Researcher: A phenylalanine on this Pseudomonadaceae dehydrogenase meets both the first and third helices of an 81-residue minibinder.

The target sequence is: MLITSMEQAQSLLHQMRALLVAVTEAEQIPQESHQYFLERFDELLQDPSERHSGQEIVGQMFMRYPQIAHLIPRELLWFFGGDCLHFMPDAEIERFQNLEDQSIRCGIKRMK

The starting binder is: NEEEEEESEEEAEEELEELEKALEKLAKDIEKMSKKEALEIANRMLARLAKVEEKVKSPENHRKLIRLQFGLLYLMNKAMN

Backbone model:
């Protein structure tokens, strides 16, 4: 279970890194910003379980390049979101809990 | 300078509270809105977050800022998809 969560986090972070490369090649992000965020994502890959760092880095990228918001995988947002998503509607919380119930019961506030 | 910094931090805290209320309202209403309406509200909040970020110094307000930034990202992602 923990290994599965770690593999999911690394896979999602690699997807985000690949996305960053693609948007830079399309000249939507300057090379200097590209280098900065690559280094930040490489730091996350060394410790994907540090959710506060992930929240901060992903949020910084969003604030600087809000046009990429639709490209970020929803699962990555749920993985790092934790307490940041406390205000979600009950229907969205149920949707997240149902996805988690196949391995562990989970919501914004974990019950199991 | 210290007094000006404290007043700026108090302004930041008040704006963060207002943004929190706005985010909660957006989260409740987003499925009843058109994509255009949701994105217009979210973009205005984005601009407010960028301005308040310049005033945030305390660790407590910084955490509020991160939560709001991430929460707004989630809602924009939802509205765009």
């Amino acid at each position: 279970m923990l290994i599965t969560s770690m593999e999911q986090a690394q896979s999602l972070l690699h997807q985000m890194r690949a996305l960053l490369v693609a948007v830079t090649e399309a000249e939507q992000i300057p090379q200097e910003s590209h280098q900065y965020f690559l280094e930040r994502f490489d730091e996350l890959l060394q410790d994907p379980s540090e959710r506060h760092s992930g929240q901060e880095i992903v949020g910084q990228m969003f604030m600087r390049y809000p046009q990429i918001a639709h490209l970020i995988p929803r699962e990555l947002l749920w993985f790092f979101g934790g307490d940041c998503l406390h205000f979600m509607p009950d229907a969205e919380i149920e949707r997240f809990q149902n996805l988690e119930d196949q391995s562990i019961r989970c919501g914004i506030k974990r019950m199991k | 300078n210290e007094e000006e910094e404290e007043e700026s931090e108090e302004e930041a805290e008040e704006e963060l509270e207002e943004l929190e209320k706005a985010l909660e309202k957006l989260a409740k209403d987003i499925e009843k809105m058109s994509k255009k309406e949701a994105l217009e509200i979210a973009n205005r909040m984005l601009a407010r977050l960028a301005k308040v970020e310049e005033k945030v110094k305390s660790p407590e307000n910084h955490r509020k800022l991160i939560r709001l930034q991430f929460g707004l990202l989630y809602l924009m992602n939802k509205a765009m998809n």

How do they fit together?

Modeller: That residue is target F87, touched by binder L23, A27 and L75. The binder's third helix supplies most of the interface, while its second covers target F62, M63 and P66. All structures and outcomes here are predictions, with no measured affinities behind them. Each variant is compared with the incumbent, the best design so far.

Researcher: What does E31→F do in the binder's first helix?

Modeller: Predicted affinity is about the same, so the starting design stays. The glutamate lies near target E92, a like charge, whereas phenylalanine finds no lasting contact. Removing that apparent repulsion brings no evident benefit.

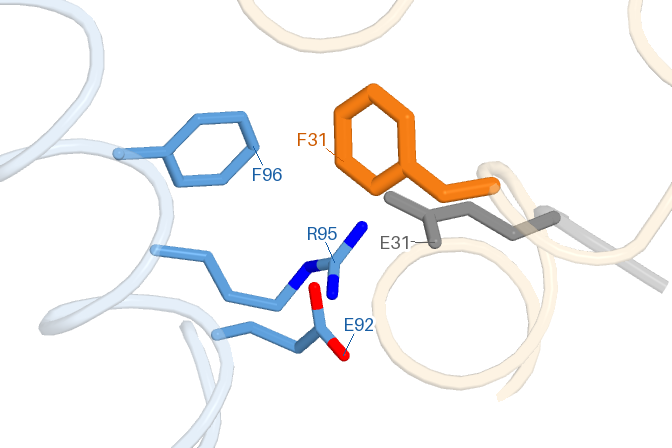
E31→F near target E92, R95 and F96, with the old side chain gray, the new one orange and target residues blue. These views use one predicted model apiece and draw its polar contacts as dashes; the discussion ignores those that don't recur across predictions.

Researcher: And H62→A, in the third helix?

Modeller: It is computed to be neutral and is not kept. Alanine gives up the histidine's hydrogen bond to target E56, while binder R67 gains packing against target D83. The hydrogen bond appears dispensable.

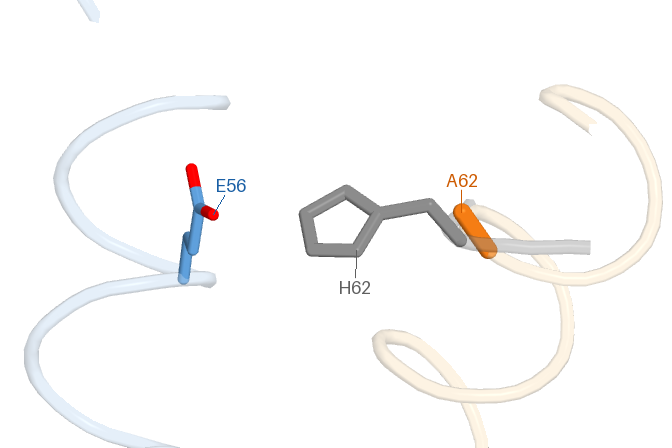
H62→A beside target E56.

Researcher: What about Y74→I, further along that helix?

Modeller: This variant is predicted to bind far better and becomes the incumbent. Tyrosine lies against target R74, L77, W78, L85 and M88, hydrogen-bonding to W78 and E92. Isoleucine retains target L77 and M88, adds C84 and F87, and makes a backbone hydrogen bond to target R74. A compact hydrophobic side chain seems to fit this patch well enough to outweigh losing the tyrosine's bonds and binder R63's salt bridge to target D83.

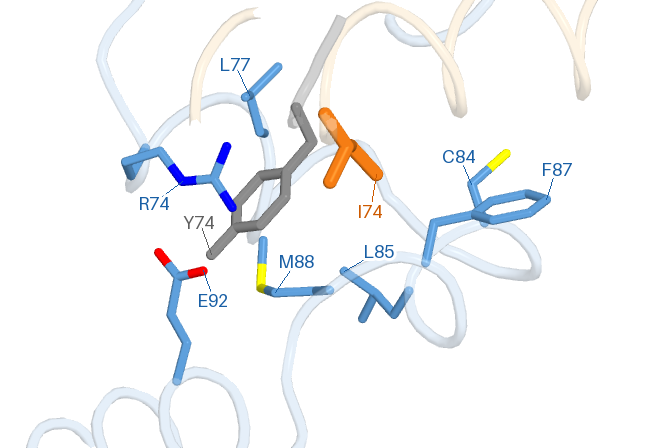
Y74→I among target R74, L77, C84, L85, F87, M88 and E92.

Researcher: How does N77→T fare, one turn later?

Modeller: It ranks worse and is dropped. Asparagine hydrogen-bonds to the backbone of target A69 and I72, and to target R74. Threonine keeps the R74 bond and touches A69, but loses the backbone bonds, probably because it lacks the amide's reach. Binder R63 regains its salt bridge without making up the difference.

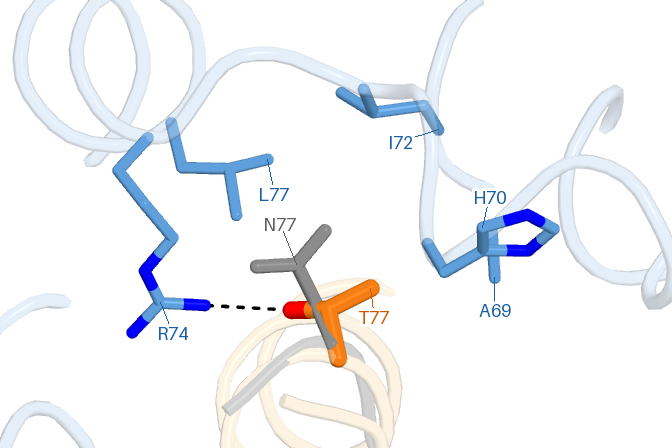
N77→T with target A69, H70, I72, R74 and L77.

Researcher: What happens with E24→Q/Q69→H/F70→D?

Modeller: Predicted affinity is far lower, and the incumbent stands. The variant has no reliable placement, so only the old contacts are informative. Binder E24 touches target F87, binder Q69 touches target M63, and binder F70 nestles among target Q55, V58, L77, F80, G81 and C84. Putting a charge in that largely nonpolar pocket is the likeliest problem, though no substitution is isolated.

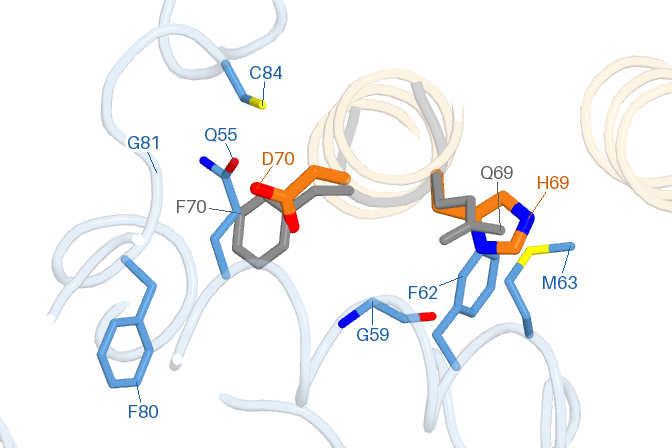
F70→D and Q69→H laid onto the incumbent's pose, with target Q55, G59, F62, M63, F80, G81 and C84.

Researcher: And L49→Y, in the second helix?

Modeller: The ranking hardly moves, so leucine stays. It only grazes target M63, while tyrosine rests against it more fully, but the added contact has no apparent value.

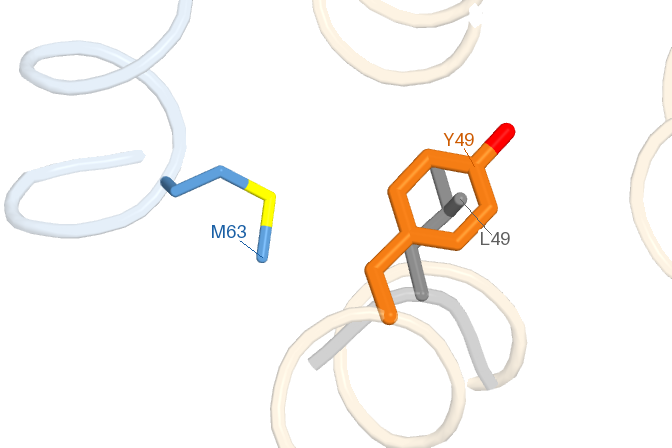
L49→Y beside target M63.

Researcher: What of M80→L, at the end of the third helix?

Modeller: It is expected to make little difference and is not adopted. Methionine touches target A69 and H70, and leucine only H70, suggesting some tolerance here.

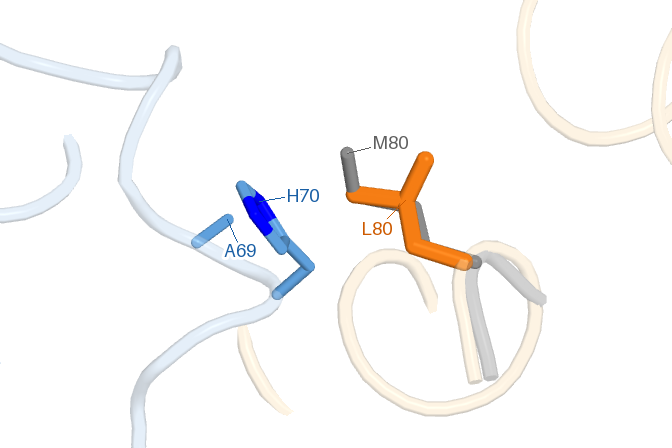
M80→L with target A69 and H70.

Researcher: How about L46→K/I66→R/M76→Y, across the second and third helices?

Modeller: The combination is computed to be favorable and becomes the incumbent. Lysine preserves the leucine's packing against target F62, M63 and P66 and adds a hydrogen bond to the M63 backbone. Arginine still touches target E56 but also bonds to target Q60. Tyrosine keeps target F62 and reaches A69. Binder H62 loses its bond to target E56. Each substitution extends existing contacts, and none can be credited alone.

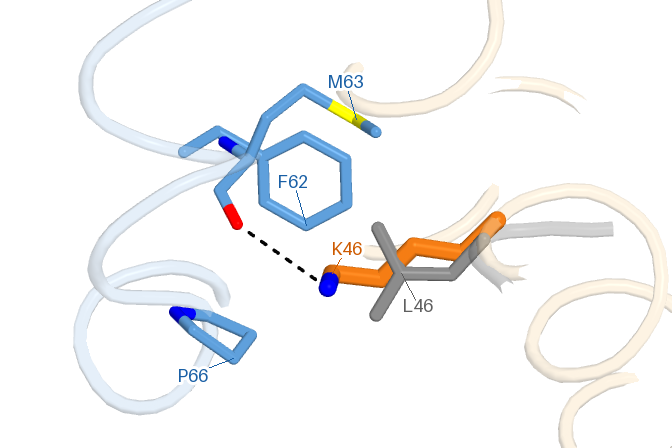
L46→K against target F62, M63 and P66.

Researcher: On that background, what does A27→K/R67→K/Q69→M do?

Modeller: It is expected to hurt, so it is set aside. Binder K27 gains a backbone bond to target H86 and a salt bridge to target D90. In the third helix, however, K67 lacks the arginine's salt bridge to target D83, and M69 keeps target M63 but loses G59. Binder R66 also loses its bond to target Q60. Any of these losses might contribute.

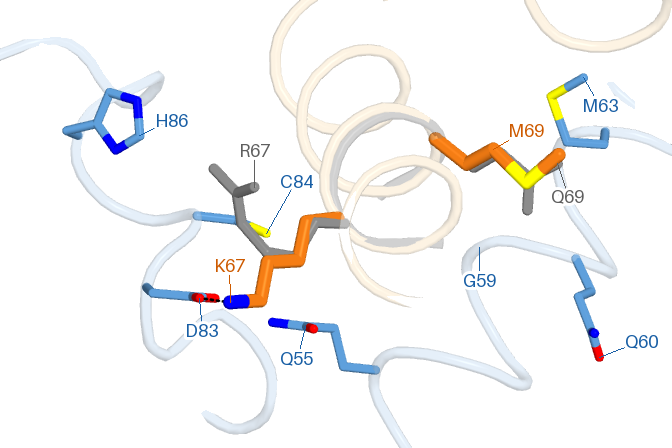
R67→K and Q69→M with target Q55, G59, Q60, M63, D83, C84 and H86.

Researcher: And A22→M/A27→K/N77→T?

Modeller: This variant is predicted to bind worse and is not kept. Binder position 22 has no stable target contact either way, and binder K27 again reaches target H86 and D90. Threonine loses the backbone bonds to target A69 and I72, making it the main suspect given its effect alone.

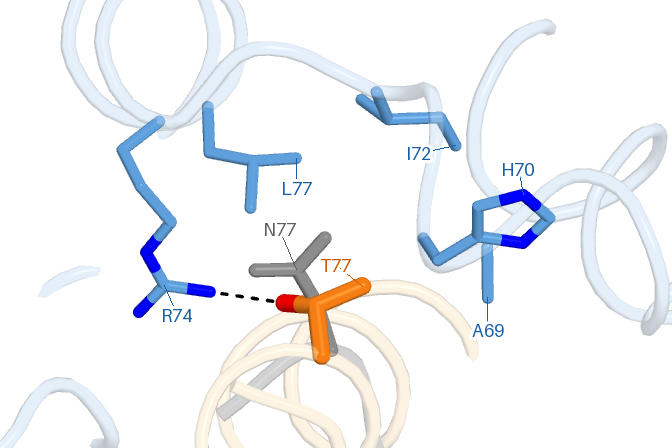
N77→T beside target A69, H70, I72, R74 and L77.

Researcher: What does A27→K do by itself?

Modeller: It ranks about level, so alanine stays. Lysine keeps target F87 and adds the H86 bond and D90 salt bridge, while binder L75 loses target F87. The gains may be offset, or worth little in competition with water. This points toward the accompanying substitutions as the trouble in the preceding combinations.

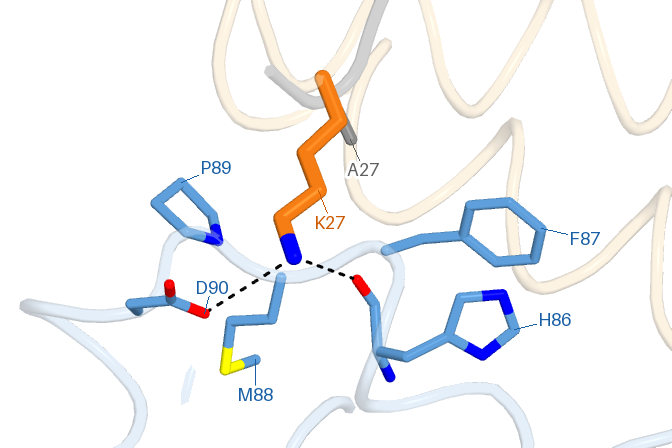
A27→K near target H86, F87, M88, P89 and D90.

Researcher: What about A27→K/N77→T/A79→P?

Modeller: Predicted affinity is lower, leaving the incumbent in place. Proline touches target R74 where alanine has no lasting contact, and lysine still pairs with target D90. But the asparagine's backbone bonds are missing again, and proline may also strain the third helix. Their shares cannot be separated.

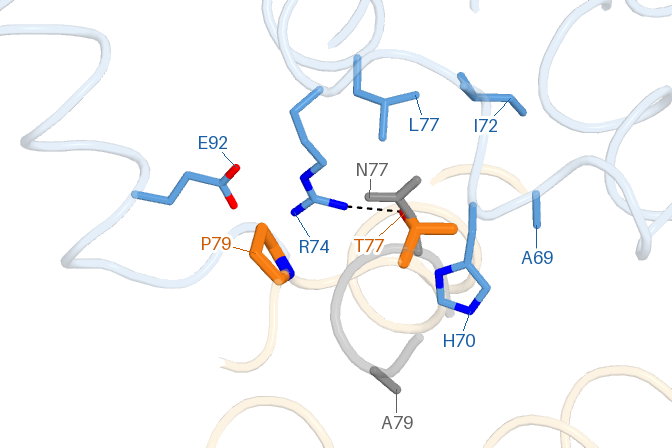
N77→T and A79→P with target A69, H70, I72, R74, L77 and E92.

Researcher: How does G71→F fare in the middle of the third helix?

Modeller: It is computed to be unfavorable, so glycine stays. Glycine just brushes target C84 and F87, and phenylalanine packs against both. However, binder L23 loses target F87, binder R66 loses its bond to target Q60, and binder E31 approaches the like-charged target D90. The ring may be crowding its neighbors out of position.

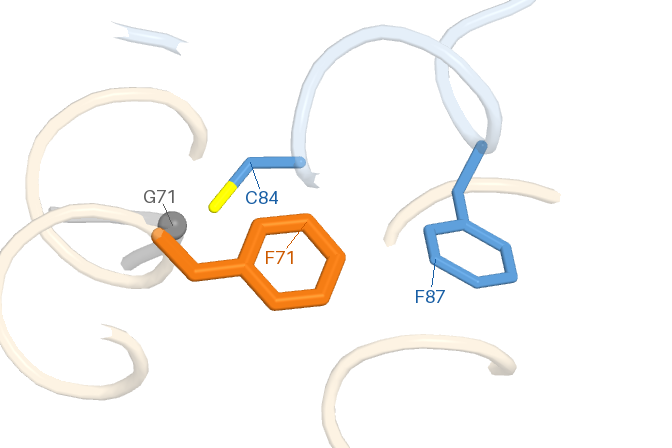
G71→F against target C84 and F87.

Researcher: And I74→N?

Modeller: It ranks far worse and is discarded. No dependable bound arrangement emerges. Isoleucine contacts target L77, C84, F87 and M88, and a similarly sized amide would presumably be costly to bury there. Together with the tyrosine comparison, this suggests that both shape and hydrophobicity matter.

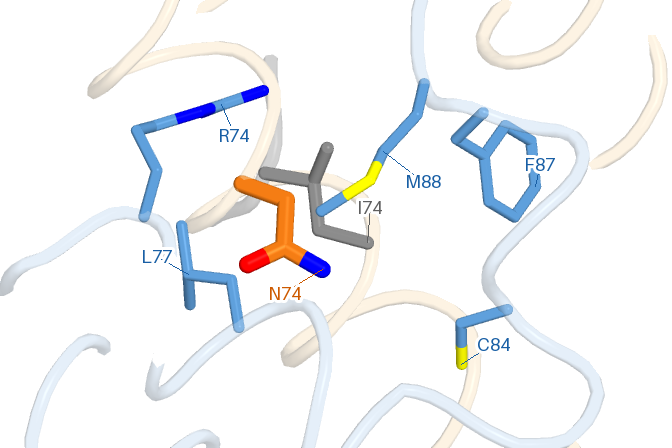
I74→N laid onto the incumbent's pose, with target R74, L77, C84, F87 and M88.

Researcher: What does K64→V do, early in the third helix?

Modeller: Predicted affinity is essentially unchanged, and lysine stays. Neither side chain holds a contact with the target, which fits the neutral result.

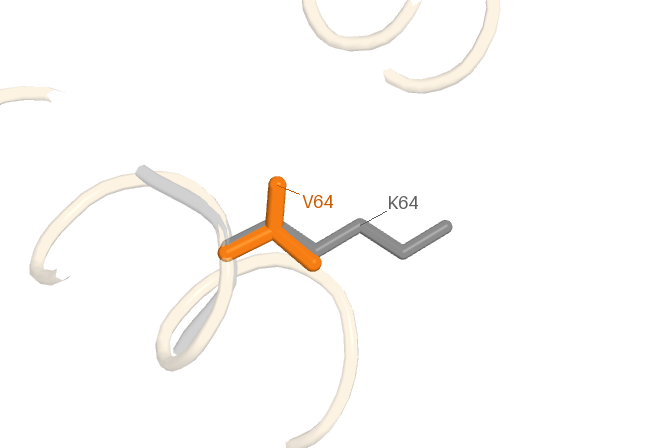
K64→V, with no target residue close enough to draw.

Researcher: How about E20→A/E40→A/N77→T?

Modeller: It is expected to hurt greatly and is not adopted. Binder E20, in the first helix, only skims target H86, and E40, in the second, has no stable contact; nor does either alanine. Threonine again forfeits the backbone bonds to target A69 and I72. The contacts do not clearly explain why this drop exceeds those of the other threonine variants.

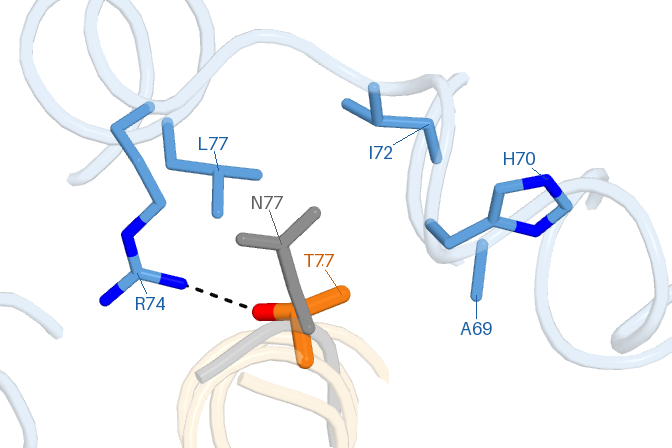
N77→T among target A69, H70, I72, R74 and L77.

Researcher: And Q69→V?

Modeller: The variant is predicted to bind worse, so glutamine stays. Both side chains touch target G59 and M63, but binder R66 shifts from target Q60 toward H52 and Q55. That rearrangement, or valine's poorer fit to a helical backbone, could be responsible.

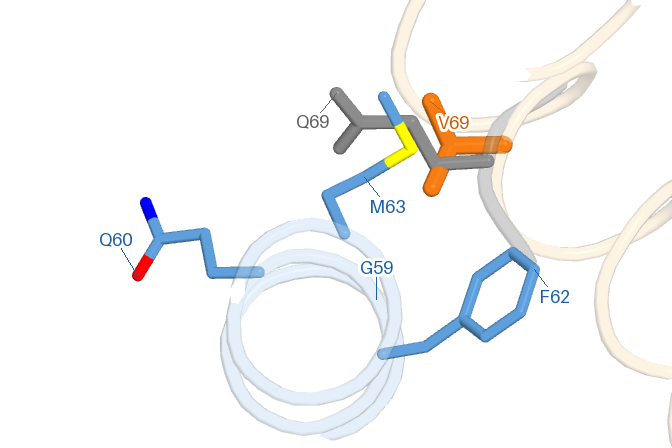
Q69→V with target G59, Q60, F62 and M63.

Researcher: What happens with K46→D, in the second helix?

Modeller: It is computed to be strongly unfavorable, and lysine remains. Aspartate still touches target M63 but loses the bond to its backbone, along with packing against target F62 and P66. Both leucine and lysine span this patch, so a stretch of nonpolar side chain seems important, and the short, charged aspartate offers little.

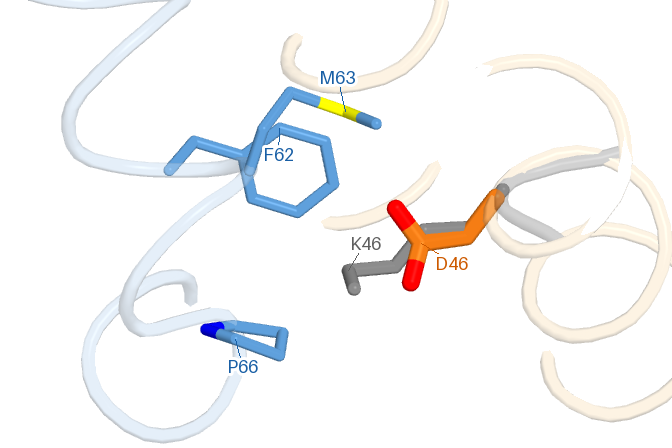
K46→D beside target F62, M63 and P66.

Researcher: And L23→Y, in the first helix?

Modeller: It ranks worse and is dropped. Tyrosine touches target F87 as leucine does, but binder I74 loses both target F87 and its backbone bond to target R74, and binder R67 loses target C84. The larger ring may disturb how the third helix sits.

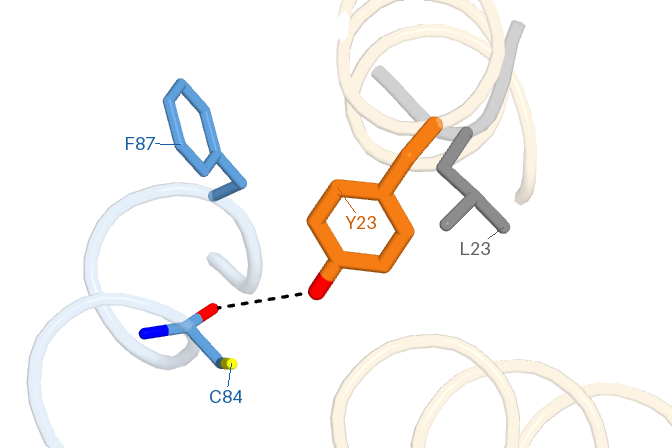
L23→Y near target C84 and F87.

Researcher: Which design is best overall?

Modeller: The one carrying L46→K/I66→R/Y74→I/M76→Y. It is predicted to bind far better than the start, with a confidently modelled interface.

Its sequence is: NEEEEEESEEEAEEELEELEKALEKLAKDIEKMSKKEALEIANRMKARLAKVEEKVKSPENHRKLRRLQFGLLILYNKAMN

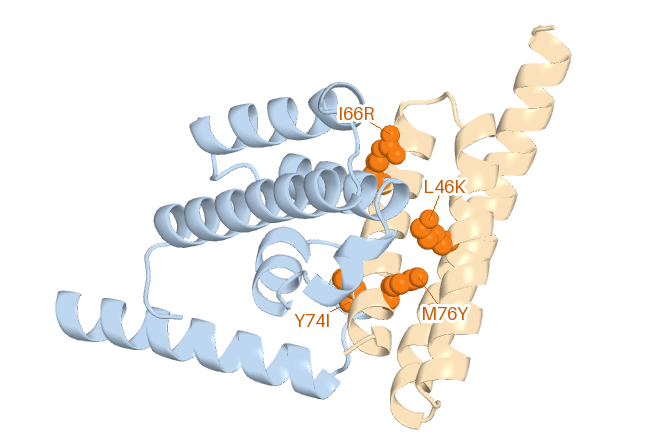
The final complex, with the target pale blue, the binder pale orange and side chains that differ from the start as orange spheres.

Researcher: What does this target want from a binder?

Modeller: The predictions favor a hydrophobic face on the third helix, edged with polar contacts. Binder position 74 gives the clearest lesson: isoleucine suits target L77, C84, F87 and M88 much better than tyrosine or asparagine. Binder F70 and L73 fill out that core, though neither is tested alone. Binder position 77 favors asparagine, whose amide reaches the target backbone, and position 46 favors a side chain long enough to cover target F62, M63 and P66.

Binder K46, R66 and Y76 are favored as a set, and glutamine is preferred to valine at 69. Binder R67's salt bridge to target D83 may also be worth preserving. The predictions argue against short polar or acidic side chains on the nonpolar patches, threonine at binder 77, and aromatic bulk at binder 23 or 71, beside target F87. Extra peripheral contacts, such as those from binder 27 or 49, bring no expected gain by themselves.